The target is the Type I restriction modification DNA specificity domain-containing protein from Alcanivorax.

Target sequence: MRRAFLSEQGFVSEEVFSERIQRLKREPGDILYSREGTVGIACQIPPDTELCLGQRMVVIRAGSEVNPKFLTIVLNSEKIMSTVRKMTIGSTVPRVNMKDIRSYPIPVPFLEEQTEIVRRVEELFAYACTIEQKAAAALERVNNLTQSILAKAFRGELTADWRAANPELISGDNSAEALLAKIQAEREALKKQSKKQAAARKKA

Starting minibinder: MEFKKIKLSEAPQEVLEKLEKEIEDNGIDKETIYIITYQSDDGSYLFDLFDADSDDEDEFLYAFDLDKNGNLLGALLAQ

In silico complex, binder last:
Amino acid sequence: MRRAFLSEQGFVSEEVFSERIQRLKREPGDILYSREGTVGIACQIPPDTELCLGQRMVVIRAGSEVNPKFLTIVLNSEKIMSTVRKMTIGSTVPRVNMKDIRSYPIPVPFLEEQTEIVRRVEELFAYACTIEQKAAAALERVNNLTQSILAKAFRGELTADWRAANPELISGDNSAEALLAKIQAEREALKKQSKKQAAARKKA
Amino acid sequence: MEFKKIKLSEAPQEVLEKLEKEIEDNGIDKETIYIITYQSDDGSYLFDLFDADSDDEDEFLYAFDLDKNGNLLGALLAQ
């Protein structure tokens, strides 16, 4: 589950993560949960990602009536995250204590429904991942087309027909040198705009 | 759900044996903790384990929730 928590938040290395969780005997299905700093990130142990971050951690162990994957989904949900935000409002360093975590309003339907919810959520994340991959590929294709267009312009190929039909428009200030300088300036501005947009998305 | 504070000795022996097993399995040193015991209105038992040197009622180190037969319903284990 590699999601929105990958953006500009702090990462810990696998070595630091391993050190933080070595104090207790781990069991299959155990959930690692952050209590301070970036409060409210839950992941199963062993983690699927490097996103289970924070200075203080707690292991949440589900009993036989709770699917650990279901509990992980609920802990990362907006309903629980909004509860955490309310508990930490006004704090310079957000934290929740053990009593706060116990108080979370966790819905616990029967196991069969928990399993179906997990299946549906995992399908939605898989579909969202496919969409993200297609969007990334489309952006790369647009960038490649832009570079191809600029390369043709530098070689004079893009407008060769137009130049042959309009010889009076390509002399003087309209020369290939002047046009290439304009194209290069526009390319640099486009690169800066793309970097700025990417930086803005990382901040959001 | 309501919780009633009870004495540790008031929990059924079968539940106390399962609590002891959980403490042992998780490597918890009994000399370093004290226990506050609750019974819920559904008959389950909640055991909050605190650092013996702490008076912070909101920061238990470990919590074990066991049903009336001693089956584990859930746990919270501080790092």

Every structure and outcome below was computed by a structure prediction model, and none was measured in a laboratory.

Round 1 introduced L61D/A63S, which was predicted to improve binding. Both positions lie in the binder's fourth strand. Ala63 had only grazed target Arg102, whereas the hydroxyl-bearing Ser63 formed a hydrogen bond with it. Asp61, like the leucine before it, scarcely reached target Met98. The new bond was the likelier source of the gain, though the substitutions were not tested apart. This variant became the parent.

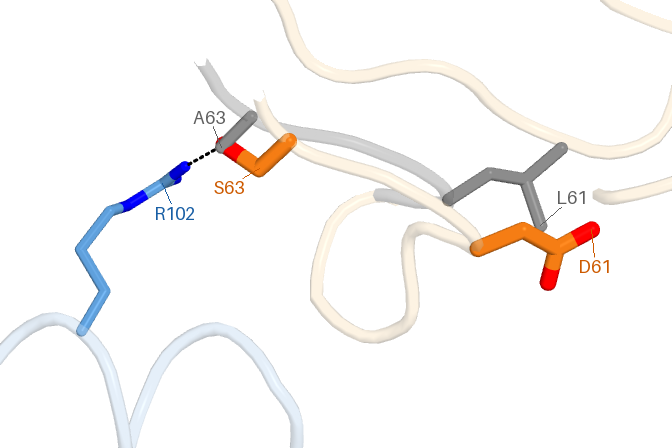
L61D/A63S beside target Arg102, with old side chains in gray, new ones in orange and target residues in blue. Here and below, any dashes link polar atoms that lie close in one sampled model; the text counts only contacts that most of the models share.

In round 2, E59I/F60Y was expected to reduce affinity sharply. In the binder's loop, Glu59 had formed salt bridges with target Arg35 and Arg95, which uncharged isoleucine could not replace. Tyr60 hydrogen-bonded to the backbone of target Met98 and Lys99 but gave up the packing of Phe60 against target Arg102. Binder Asp58 also lost its backbone bonds to Met98 and Lys99, so the new bonds apparently came at the expense of existing ones.

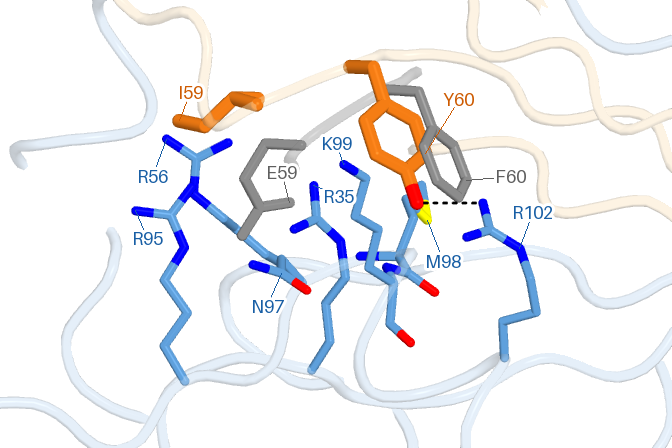
E59I/F60Y with target Arg35, Arg95, Met98, Lys99 and Arg102.

Round 3 tried F60L/L76Y, and predicted affinity fell steeply. Binder Phe60 had rested against target Met98 and Arg102, and Leu76, in the fifth strand, against target Ile60 and Arg102. Shrinking one side chain while enlarging the other may have spoiled this shared packing, but the variant had no reliable pose to inspect.

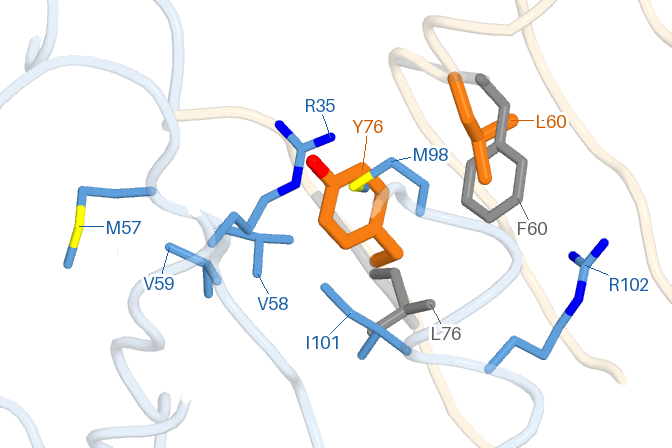
F60L/L76Y laid onto the parent's pose, near target Val58, Met98 and Arg102.

E59V/L72M/G74W, in round 4, was predicted to destabilize the complex greatly. Val59 lost the salt bridges of Glu59, loop residue 72 moved from target Arg61 to Gly63, and the bulky Trp74 reached target Val66, Ile106 and Val108. The binder shifted, breaking the backbone bonds of its Asp58 and the bond from Ser63 to target Arg102. Added hydrophobic contact did not appear to repay these losses.

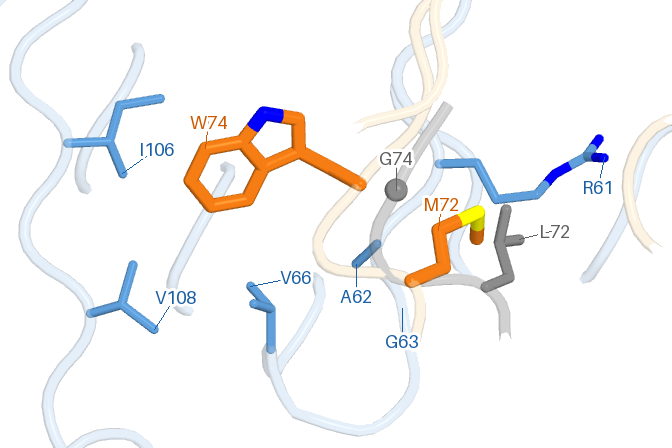
L72M and G74W with target Arg61, Gly63, Val66, Ile106 and Val108.

Round 5 brought E59Y/F60D/Q79I, which was predicted to impair binding. Neither Tyr59 nor Asp60 kept a steady hold on the target. The binder adopted another pose, with its terminal residue pairing with the backbone of target Arg61 and Gly63 instead of Met57. Losing both the charge and the aromatic packing of the loop may have let it slide.

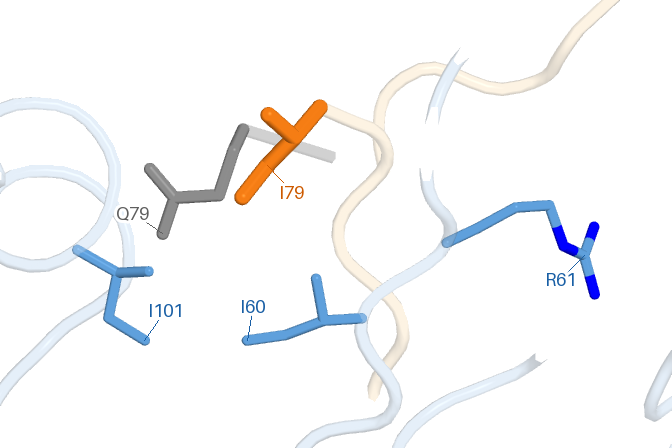
Q79I near target Ile60 and Arg61, with the parent laid onto the new pose.

With G27Q/F60Y/L77Y in round 6, predicted affinity fell. Binder loop residue 27 lost its faint contact with target Arg23, and Tyr60 left target Met98 and Arg102 for Arg56 and Asn97. In the fifth strand, Tyr77 still lay against target Leu24 and Val59, but its backbone paired with Met57 rather than Val59. This different pose suggested that the strand had slipped out of register.

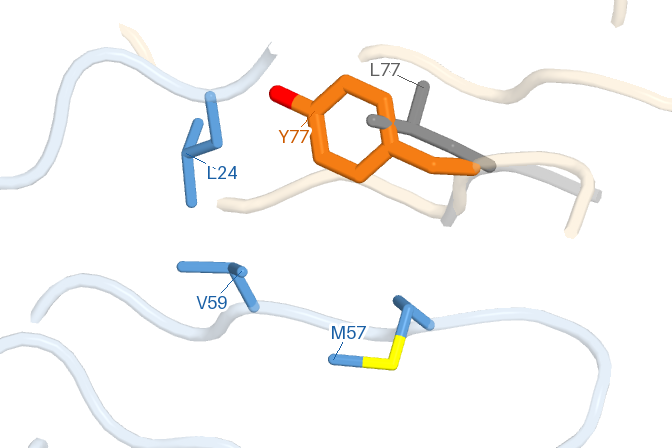
L77Y with target Leu24, Met57 and Val59, the parent laid onto the new pose.

Round 7 tested E59Q/A75L, predicted to be very harmful. Gln59, similar to glutamate in shape but neutral, kept the contact with target Asn97 and lost the salt bridges, pointing to a need for the charge itself. Leu75 retained its backbone bond to target Arg61 and added packing there. However, the pose shifted, separating binder Asn26 from Arg61 and binder Leu76 from target Arg102, so the larger side chain may also have contributed.

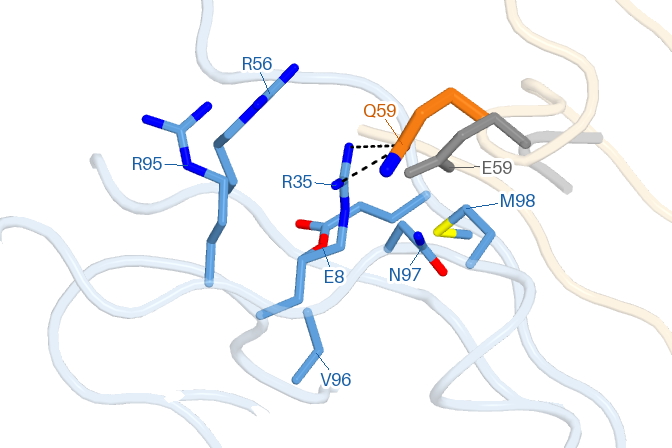
E59Q among target Arg35, Arg95 and Asn97.

In round 8, L8K/D48N was expected to reduce affinity. Binder loop position 8 had no steady target contact in either form. In the third strand, the salt bridge from Asp48 to target Arg102 became a neutral hydrogen bond, which probably suited the positively charged arginine less well.

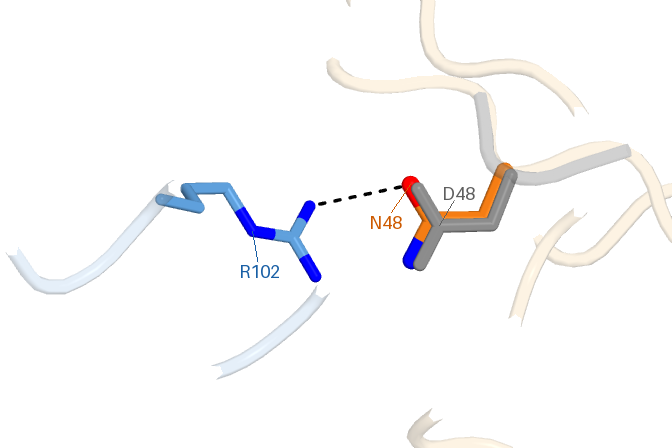
D48N beside target Arg102.

D58E/E59I/L77F followed in round 9 and was predicted to destabilize the complex. Asp58 had held target Lys99 through a salt bridge and Met98 and Lys99 through backbone bonds. Glu58, equally charged but longer, only brushed Lys99, and Ile59 again made no lasting contact. Phe77 kept its strand pairing and extended its packing to target Arg61, while binder Leu76 lost target Arg102. The loop's losses seemed to outweigh the added packing.

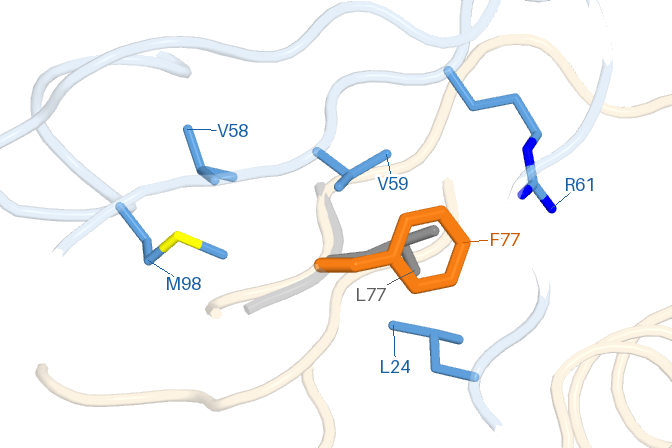
L77F with target Leu24, Val59 and Arg61, the parent laid onto the new pose.

Round 10 combined D58F/L73M/A75I, and predicted affinity dropped sharply. All three binder positions had made backbone bonds, Asp58 to target Met98 and Lys99, Leu73 to Gly63, and Ala75 to Arg61. Phenylalanine also removed the charge that paired with Lys99. With no dependable pose, the cause could not be assigned.

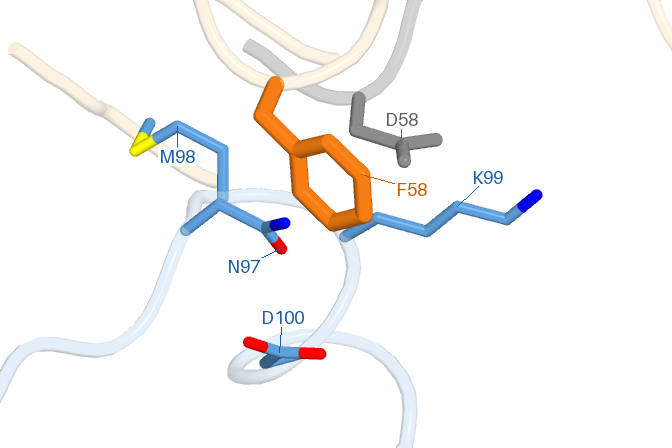
D58F laid onto the parent's pose, near target Asn97, Met98, Lys99 and Asp100.

For N26Y/G74F in round 11, predicted affinity was essentially unchanged. Tyr26, in the binder's first helix, preserved the hydrogen bond to target Arg61 and also leaned against it. Phe74 reached target Val66 and Leu71, where glycine had only skimmed Arg61 through Gly63. The rings were accommodated without evident benefit, and the parent was retained.

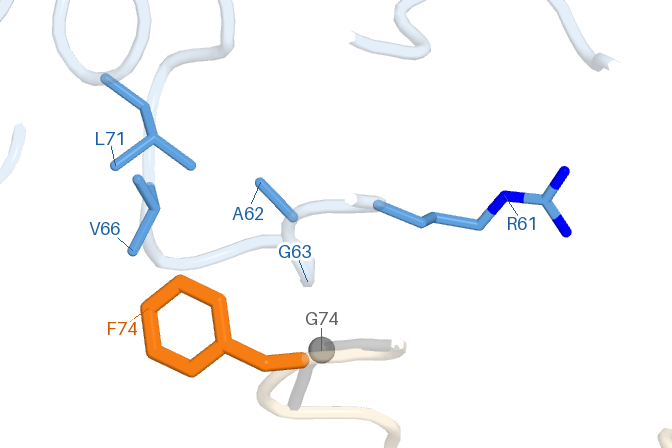
G74F with target Arg61, Gly63, Val66 and Leu71.

Round 12 made L46W/D58I, which was predicted to impair binding severely. Trp46, in the third strand, lay against target Arg102 as leucine had. Ile58 still touched target Lys99 but lacked the salt bridge and backbone bonds of aspartate. That was the more visible loss, although the tryptophan's bulk could also have mattered.

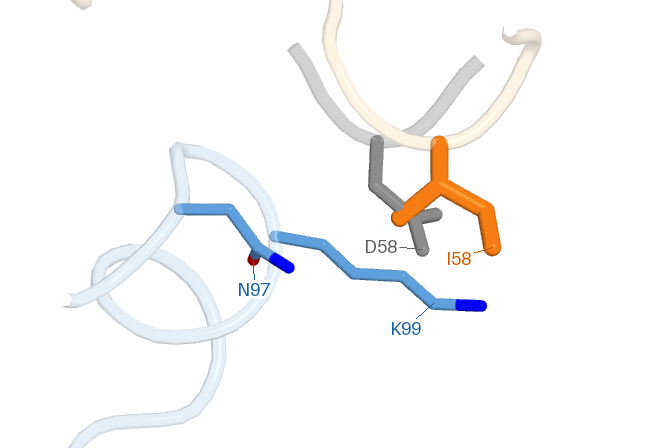
D58I beside target Asn97 and Lys99.

In round 13, F60Y/A75R/Q79K was expected to reduce affinity greatly, and no trustworthy pose emerged. Binder Ala75 and Gln79 had paired with the backbone of target Arg61 and Met57. Adding positive charges along this arginine-rich surface may have caused repulsion, and Tyr60 may have disturbed the packing against target Met98.

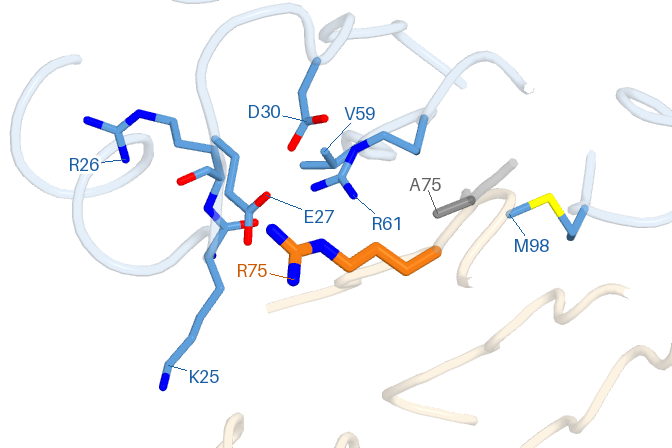
A75R with target Lys25, Arg26, Glu27, Asp30 and Arg61.

L73P/L76F, in round 14, was predicted to be strongly destabilizing. Proline lacks an amide hydrogen and fits poorly in a strand, and Pro73 lost the backbone bond to target Gly63. Phe76 kept contact with target Ile60 but not Arg102. Either change could have loosened the binder's fifth strand.

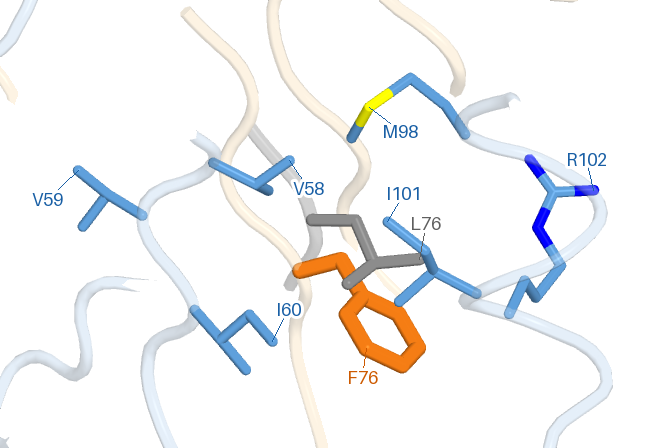
L76F with target Val58, Ile60 and Arg102.

Round 15 examined L72Y/L76E, predicted to be harmful. The binder took a different pose, with Tyr72 at target Arg56 and Met57 rather than Arg61. Glu76 left target Ile60 and Arg102 for salt bridges with target Arg26 and Arg61, near the like-charged target Asp30. A carboxylate was probably a poor fit for the greasy site that leucine had filled.

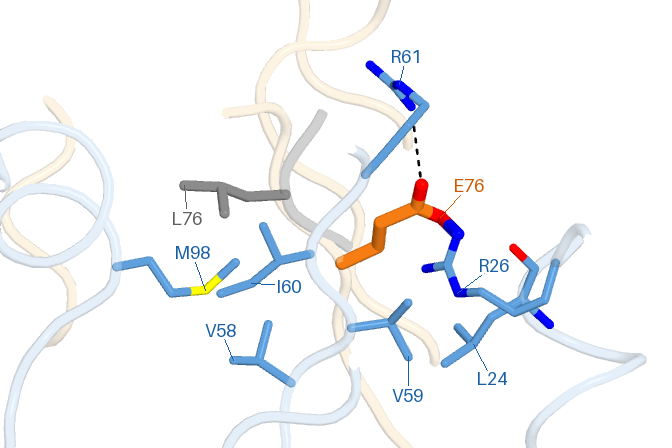
L76E with target Arg26, Val59, Ile60 and Arg61.

In round 16, E22R/D25K/G74Q was expected to enhance affinity. In the binder's first helix, position 22 still had no steady target contact and position 25 still only grazed target Lys25. Gln74 lightly touched target Arg61 and Gly63. These contacts did not explain the gain. Replacing a flexible glycine might have steadied the strand, but that was not tested alone. This variant became the new parent.

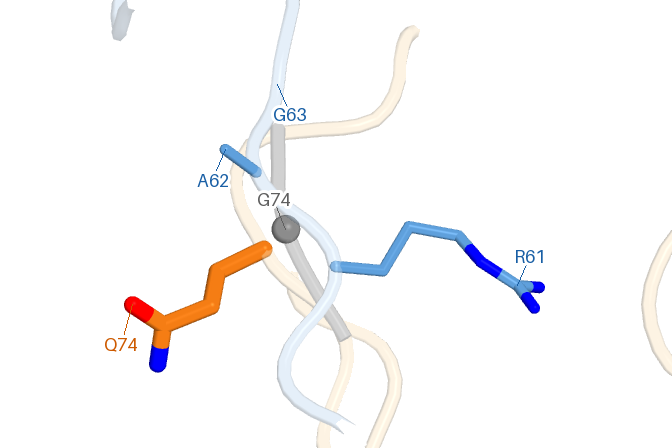
G74Q beside target Arg61, Ala62 and Gly63.

Round 17 applied R22Q/N26D, which was predicted to be harmless but no improvement. Gln22 just reached target Arg61, and Asp26 turned the hydrogen bond with that arginine into a salt bridge. Binder Tyr62 and Gln79 gained hydrogen bonds to target Lys25. Asp26 also sat near target Glu27, whose repulsion may have offset the gains. The parent stayed in place.

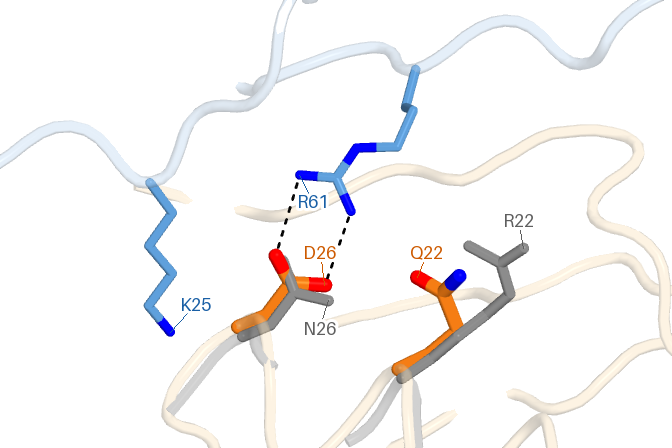
R22Q/N26D with target Lys25 and Arg61.

With L46K/D53F/S63L in round 18, predicted affinity fell steeply. Lys46 put a positive charge beside target Arg102, and Leu63 replaced the hydrogen bond to it with packing. Loop residue Phe53 found target Gly10 and Val12, and binder Asp56 gained a salt bridge to target Arg95, but the pose shifted and binder Asp58 lost its backbone bonds. A less favorable setting for Arg102 plausibly contributed.

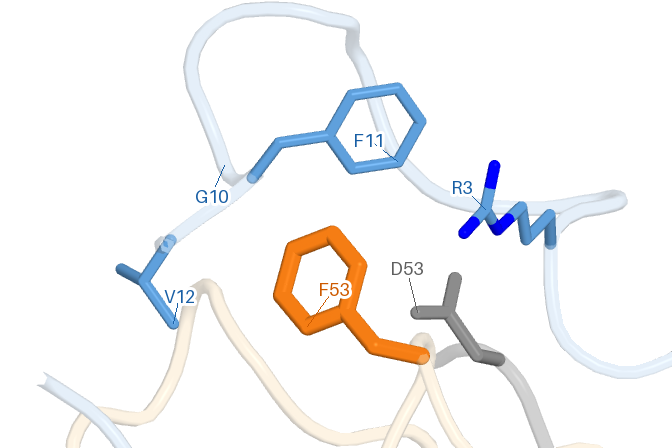
D53F near target Gly10 and Val12, with the parent laid onto the new pose.

The best design was the round 16 variant, carrying E22R/D25K/L61D/A63S/G74Q. It had a confidently modelled interface and was predicted to bind better than the starting minibinder.

Final sequence: MEFKKIKLSEAPQEVLEKLEKRIEKNGIDKETIYIITYQSDDGSYLFDLFDADSDDEDEFDYSFDLDKNGNLLQALLAQ

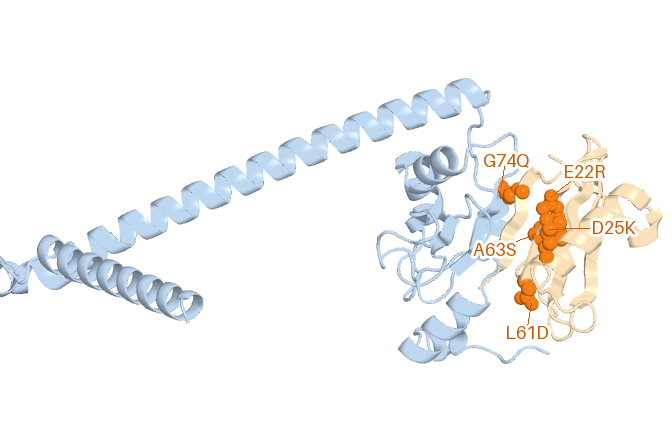
The final complex, with the target pale blue, the binder pale orange and side chains that differ from the start as orange spheres.

Because substitutions always came in groups, preferences at single positions remain inferences. The predictions favor a binder strand whose residues 73, 75, 77 and 79 pair with the backbone of target Gly63, Arg61, Val59 and Met57. They favor leucine at binder position 76 and phenylalanine at 60, covering target Ile60 and Met98 respectively and both contacting Arg102. That arginine appears best served by binder Leu46 for packing, Asp48 for charge and a small polar Ser63 for a hydrogen bond. The binder's loop is favored to stay acidic, with the short Asp58 at target Lys99 and Glu59 at target Arg35 and Arg95. Binder positions 26 and 74 appear more tolerant.

The predictions argue against neutralizing those acids, placing positive charge beside target Arg102, putting proline in the pairing strand, or trading established contacts for bulky hydrophobic ones that move the binder.